The starting design was an 82-residue minibinder, modelled against a gammaproteobacterial UDP-N-acetylglucosamine 2-epimerase, or possibly one domain of it.

The target sequence: MRRYLFAQKAVAPAGELPDEFILATLHRAENTDSPERLANIVNALNQLHQTLAPIVLPLHPRTRKLIAEQGLELNVHLTDPVGYFEMVWLLDHCQLVLTDSGGVQKEAF

The starting binder: SREERKARFERYFDDAEAAADRTFDRDENRSPRARRAFRRFKRTFQRFRDIALRAVDSGEAYLDDFIIAMVLYAPFLARLAQ

Folding the sequences together gives this model.
């Protein structure tokens, strides 16, 4: 019941998106507050964006700032943070999810 | 060890794919749109698996934590896309 109701309310995010894309999320402080882990994640996303499929990444301004302060470049399709219904839309329309959120991973398994 | 790490990722990906197949089969979602979406997921998942396992074999660290964070395209949401 709840899953069907939320999908019916899904809202496409504003702006242009790639026709086909991978949805990536980066939320955990463990990953954003560790310079080594953040650099590794940025490198992985850049490589996967080129070699696998366009990556759409909603990213908080704080994390954007942390990346810039390290001198790193993130070369994916960035968006500002999206609301809950836009995230549901992205989940429903992406080809694959790459996430650091344990909650989303556990729901899949 | 590298071999132990590779075996864990192989099991992770195998388990994830098996779970996806079981979920798709159980939902009785037979629409052409849902089947196309599931095929797209399977192709992209396999490509990611290949990239991730090659990175593990080469000893590259950059995919370690992020590879573990992968989530299956949610089959129950695919029903709602019909």

The binder's second helix laid F41, T44, F45, F48 and I51 across a hydrophobic patch formed by target I22, L48, L52, L96 and L98. Nearby, binder Y62, L63 and F66 met the target helix running from N40 to Q47. All structures here, and all verdicts on whether binding rose, fell or held, were computed rather than measured.

With F48→L and Y73→L in place, the binder was predicted to far outperform the starting design. On the binder's short strand, Y73 had made no lasting contact. L73 formed a backbone hydrogen bond with target V97 and nestled against V97, V104 and Q105. In the second helix, the smaller L48 kept target L48 and L52 but gave up L96 and L98. The binder resettled, and its R79 gained a salt bridge to target D92. Pairing with the target's strand plausibly helped, though neither edit was tested alone. Both were carried forward.

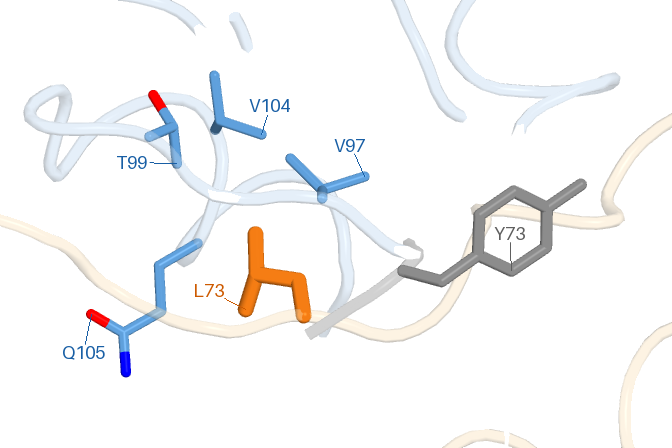
Y73→L near target V97, T99, V104 and Q105, with the old binder laid onto the new pose, the old side chain gray, the new one orange and target residues blue. Only one of the repeated predictions is pictured each time, with dashes for its possible hydrogen bonds; a bond that most other predictions lack is treated as absent in the text.

So here's the deal with the R26→E, D65→N and L77→F mutant: it was predicted to bind far worse than the best design so far. In the third helix, D65 had hydrogen-bonded to target N40 and rested against R37, while the neutral N65 merely touched N40. The other edited positions lost their faint contacts, and the binder moved, breaking its R79 salt bridge.

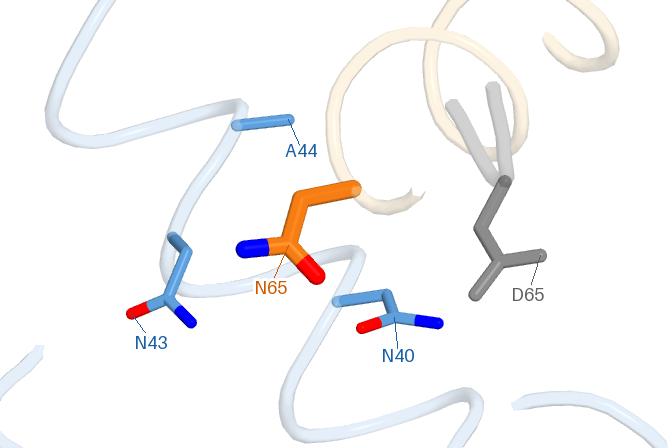
D65→N beside target N40, N43 and A44, with the old binder laid onto the new pose.

Computationally, the binder carrying Y12→W, R40→M and Y62→F bound much less favorably than the best design so far. Loop residue Y62 had reached target N43, A44 and Q47, but without the hydroxyl, F62 met only A44. Binder M40 still touched target Q95, and W12 made no lasting contact. The binder also shifted, pulling its L72 off target L96.

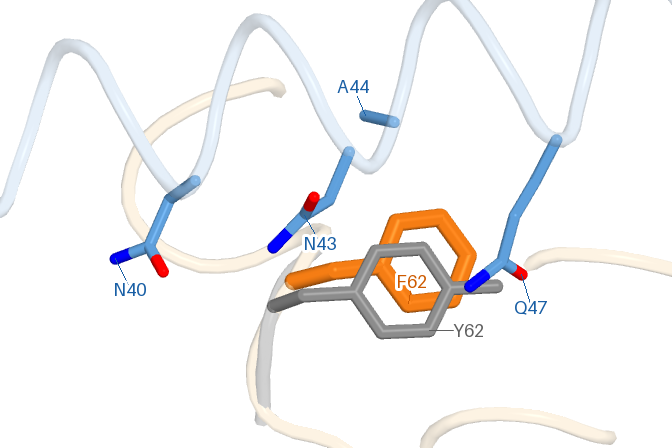
Y62→F beside target N40, N43, A44 and Q47.

With R40→M and Y62→N in place, the mutant was predicted to fall far short of the best design so far. Methionine again kept target Q95, while the short N62 traded the tyrosine's contacts for target N40. The binder moved and lost the backbone bond from its L73 to target V97, which may have been the costlier loss.

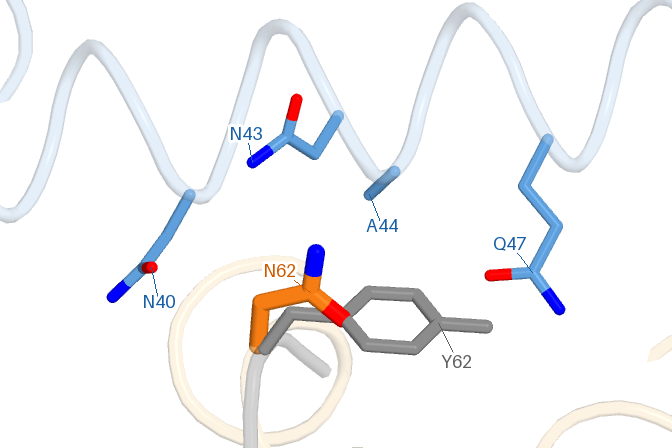
Y62→N beside target N40, N43, A44 and Q47.

The mutant with D65→E and L80→Q was expected to bind worse than the best design so far. Glutamate kept the charge and still touched target R37 and N40, but the hydrogen bond to N40 vanished, perhaps because the side chain was too long. Binder position 80 stayed clear of the target, while binder I51 let go of target T51 and L52.

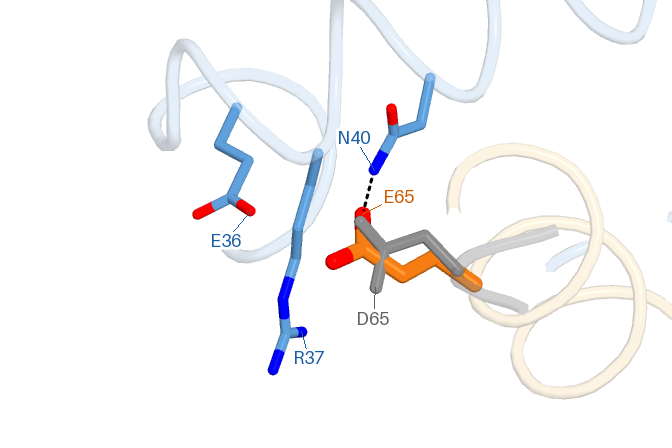
D65→E beside target E36, R37 and N40.

Computationally, R40→S with L72→F compared very unfavorably with the best design so far. On the binder's strand, L72 had lain against target L96 and L98. The bulkier F72 left them and only grazed A108 and F109, suggesting that the ring fitted poorly. Binder S40 scarcely reached target Q95, and a new salt bridge from binder D65 to target R37 did not rescue the shifted complex.

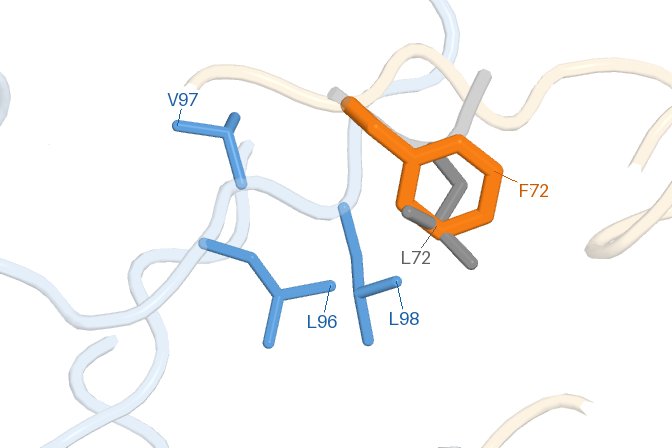
L72→F beside target L96, V97 and L98.

With L73→V and A74→K in place, the binder was predicted to perform far below the best design so far. Valine usually suits strands, yet V73 lost the backbone bond to target V97 and the contacts with V104 and Q105. Next door, K74 found no partner. The binder moved and its R79 salt bridge broke, so the damage apparently spread beyond the strand.

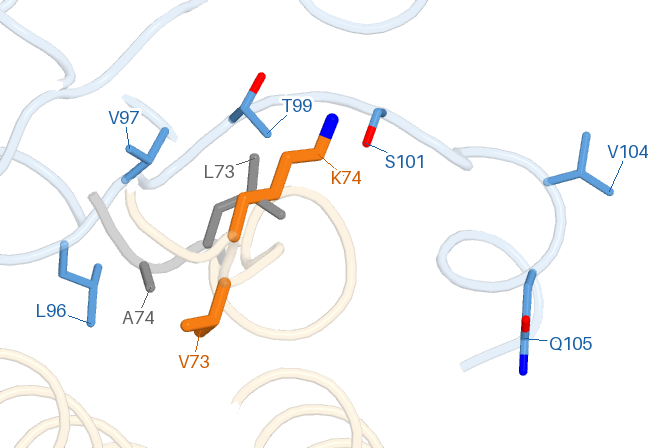
L73→V and A74→K near target L96, V97, T99, V104 and Q105.

As for the T44→H, L72→T and A78→F mutant, it was modelled to bind far worse than the best design so far. Binder T44 had done two jobs, touching target I22 and L52 while hydrogen-bonding to Q95. The larger H44 only touched Q95. The small, polar T72 hardly reached the target's strand, and although F78 picked up target L91 in the altered pose, that seemingly could not compensate.

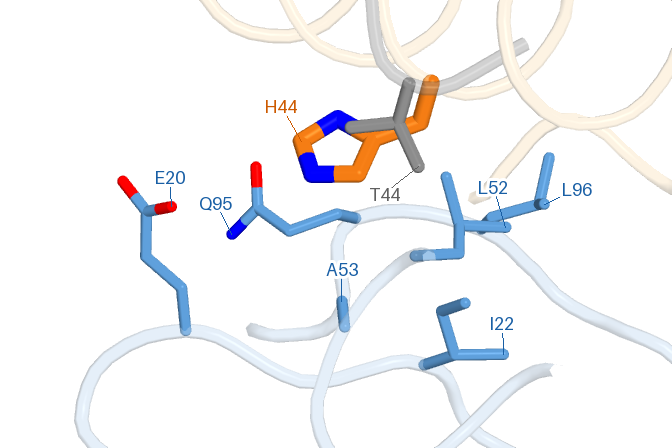
T44→H among target I22, L52, Q95 and L96.

Computationally, the binder carrying E60→N, V71→N and F76→N bound more favorably than the best design so far. On the strand, N71 kept valine's backbone bond to target T99 but dropped Q105. In the following loop, N76 kept phenylalanine's backbone bond and contact with target L91 but dropped E107 and A108. Binder position 60 stayed off the target. The contacts don't explain the gain, though backbone bonds can survive a change to a polar side chain. All three edits were carried forward.

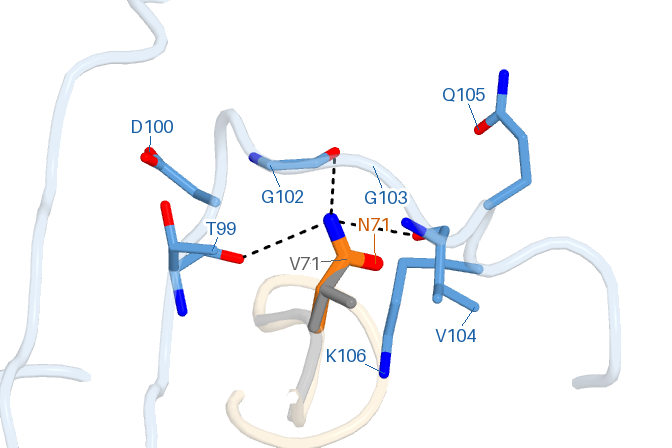
V71→N near target T99, D100, V104 and Q105.

With Y62→P and F66→Y in place, the mutant was predicted to roughly match the best design so far. Proline traded target A44 and Q47 for N40 and N43. In the third helix, Y66 kept target A44, L45 and L48, exchanging L98 for I41. Binder D65 lost its hydrogen bond to target N40, while binder N60 gained one to Q47. Gains and losses may have cancelled, and the edits were not kept.

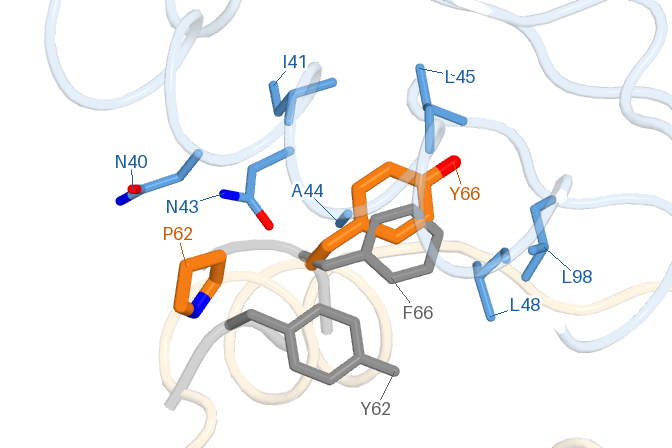
F66→Y and Y62→P near target N40, I41, A44, L45, L48 and L98.

Here's how the R30→S, A69→R and R79→N mutant fared: its predicted binding was far worse than that of the best design so far. Binder A69 had sat against target I41, whereas R69 brought a positive charge close to target R37, a likely repulsion. In the fourth helix, N79 hydrogen-bonded to target D92 but lost arginine's salt bridge and its bond to the Q8 backbone. Binder position 30 remained out of contact.

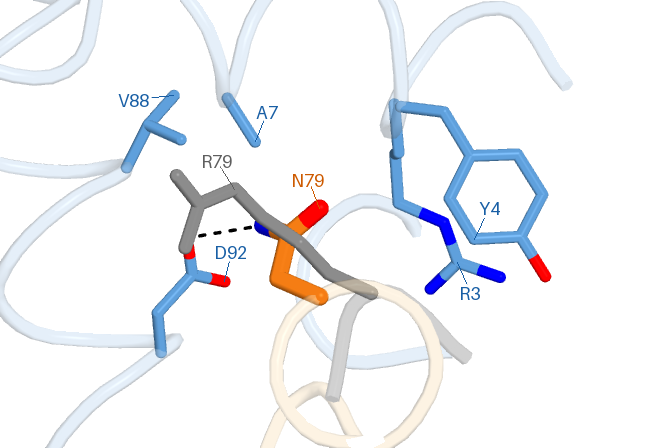
R79→N near target A7, V88 and D92, with the old binder laid onto the new pose.

Computationally, L48→I with L63→I bound less favorably than the best design so far. Binder I48 kept target L52 but swapped target L48 for L96, and I63 lost leucine's already faint contacts. Farther away, binder N76 lost its backbone bond to target L91. Isoleucine branches close to the backbone, which may have suited these helical positions less well.

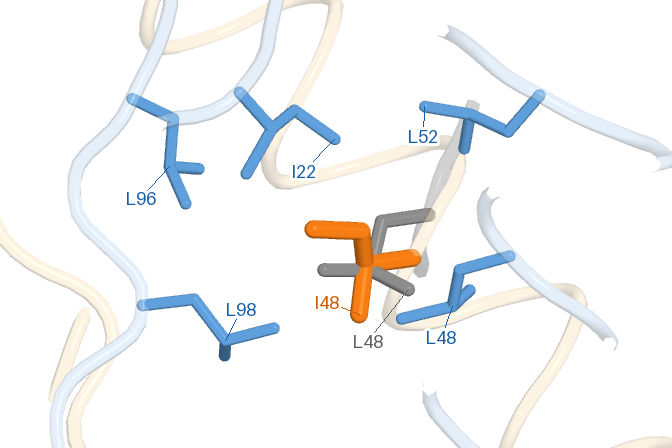
Binder L48→I among target I22, L48, L52, L96 and L98.

With R40→G and F41→N in place, the binder was predicted to badly underperform the best design so far. Its F41 had covered target L96, but the polar N41 touched Q95 instead, which G40 could hardly reach. The binder shifted, and its L72 left target L96 and L98. Losing a hydrophobic ring and putting glycine in a helix could both have contributed.

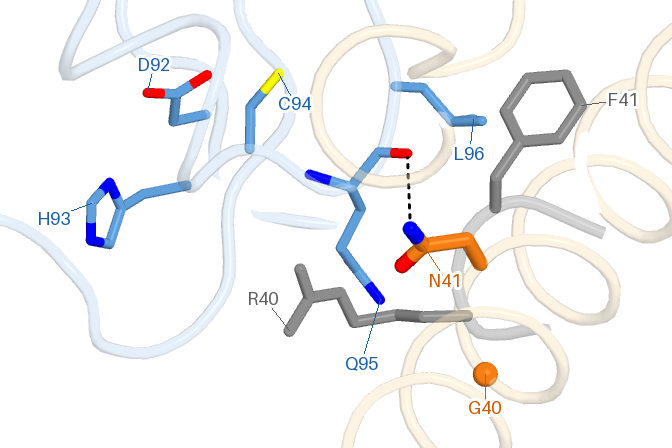
F41→N and R40→G near target C94, Q95 and L96.

The R11→Q, D65→S and M70→V mutant was expected to bind far worse than the best design so far. Binder S65 preserved the hydrogen bond to target N40, and position 11 stayed out of contact. The clearer change was in the loop before the strand, where the long M70 had spanned target L98, T99 and D100. The short V70 only brushed T99 and Q105 as the binder moved, so reach probably mattered.

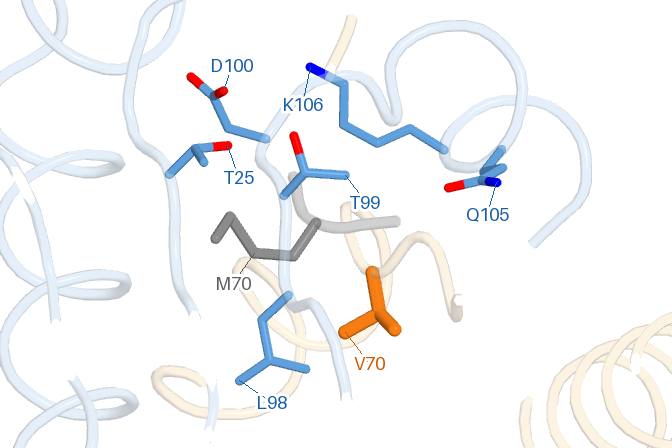
M70→V near target L98, T99, D100 and Q105.

Computationally, the binder carrying I68→L, L72→Y and R79→N compared unfavorably with the best design so far. Its L68 added a hydrogen bond involving the backbone with target K106. However, Y72 held target L98 without L96, and N79 again replaced the salt bridge to target D92 with a hydrogen bond. Either loss might have outweighed the addition.

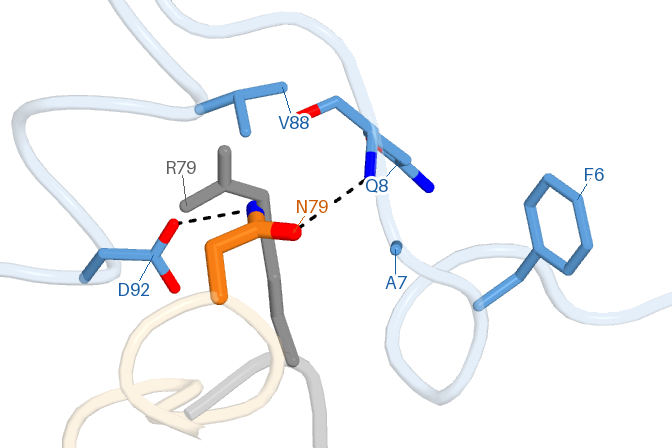
R79→N near target A7, Q8 and D92, with the old binder laid onto the new pose.

With L48→H and A74→V in place, the mutant was predicted to do far worse than the best design so far, and it could not be placed reliably on the target. Binder L48 had faced target L48 and L52, while A74 had only skimmed V97. A polar histidine among leucines is a plausible culprit, but there were no trustworthy new contacts to check.

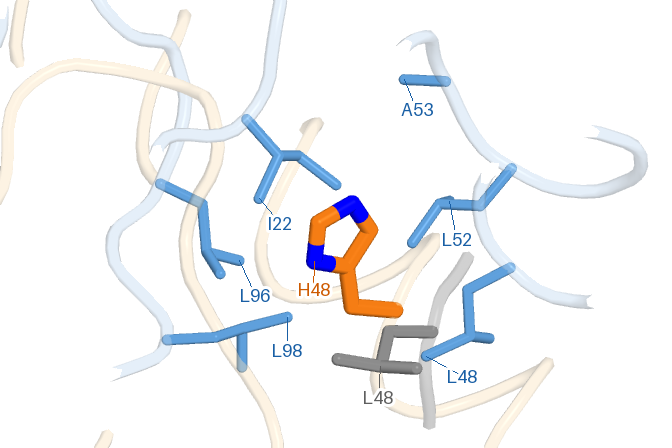
Binder L48→H near target L48, L52, L96 and L98, with the mutant laid onto the earlier design's pose.

And the I51→V and R79→N mutant? It was predicted to bind worse than the best design so far. Binder I51 had rested on target T51 and L52, whereas the shorter V51 only grazed target L48. Binder N79 touched target A7 and hydrogen-bonded to D92, again without the salt bridge or the bond to Q8. Shortening both side chains may have loosened the interface.

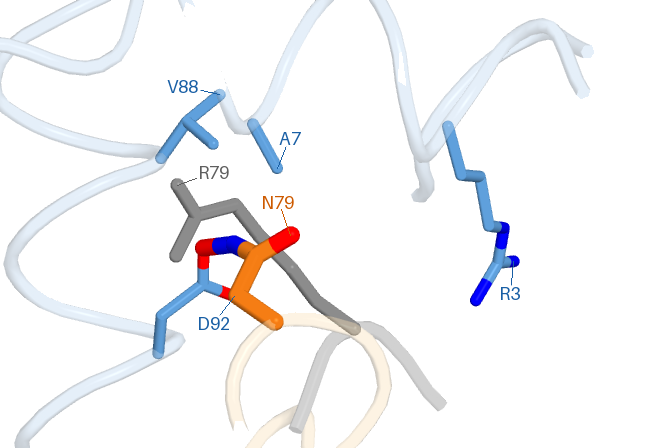
R79→N near target R3, A7, V88 and D92, with the old binder laid onto the new pose.

The overall best design therefore carried F48→L, E60→N, V71→N, Y73→L and F76→N. It was predicted to bind far better than the start, with a confidently modelled interface.

Its sequence: SREERKARFERYFDDAEAAADRTFDRDENRSPRARRAFRRFKRTFQRLRDIALRAVDSGNAYLDDFIIAMNLLAPNLARLAQ

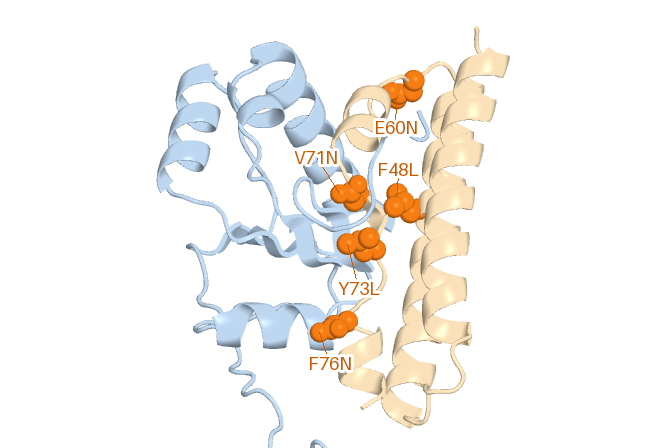
The whole final complex, with the target pale blue, the binder pale orange and side chains that differ from the start shown as orange spheres.

So what does this target want? Every edit came in company, so the lessons are inferences. The predictions favor hydrophobic cover for target I22, L48, L52, L96 and L98, supplied by binder F41, L48, I51, M70 and L72, with a compact T44 that also hydrogen-bonds to target Q95. They favor backbone pairing with target T99, V97 and L91 through binder 71, 73 and 76, with leucine at 73 and asparagine acceptable at the other two. Around that core, they favor binder R79 opposite target D92, R40 beside Q95, D65 near N40, and an aromatic ring at 66. Binder 62 seems more negotiable, since proline was tolerated alongside Y66.

The predictions argue against polar side chains at binder 41 and 48, histidine at 44, rings or threonine at 72, shorter side chains at 51, 70, 73 and 79, and a positive charge at 69, next to target R37.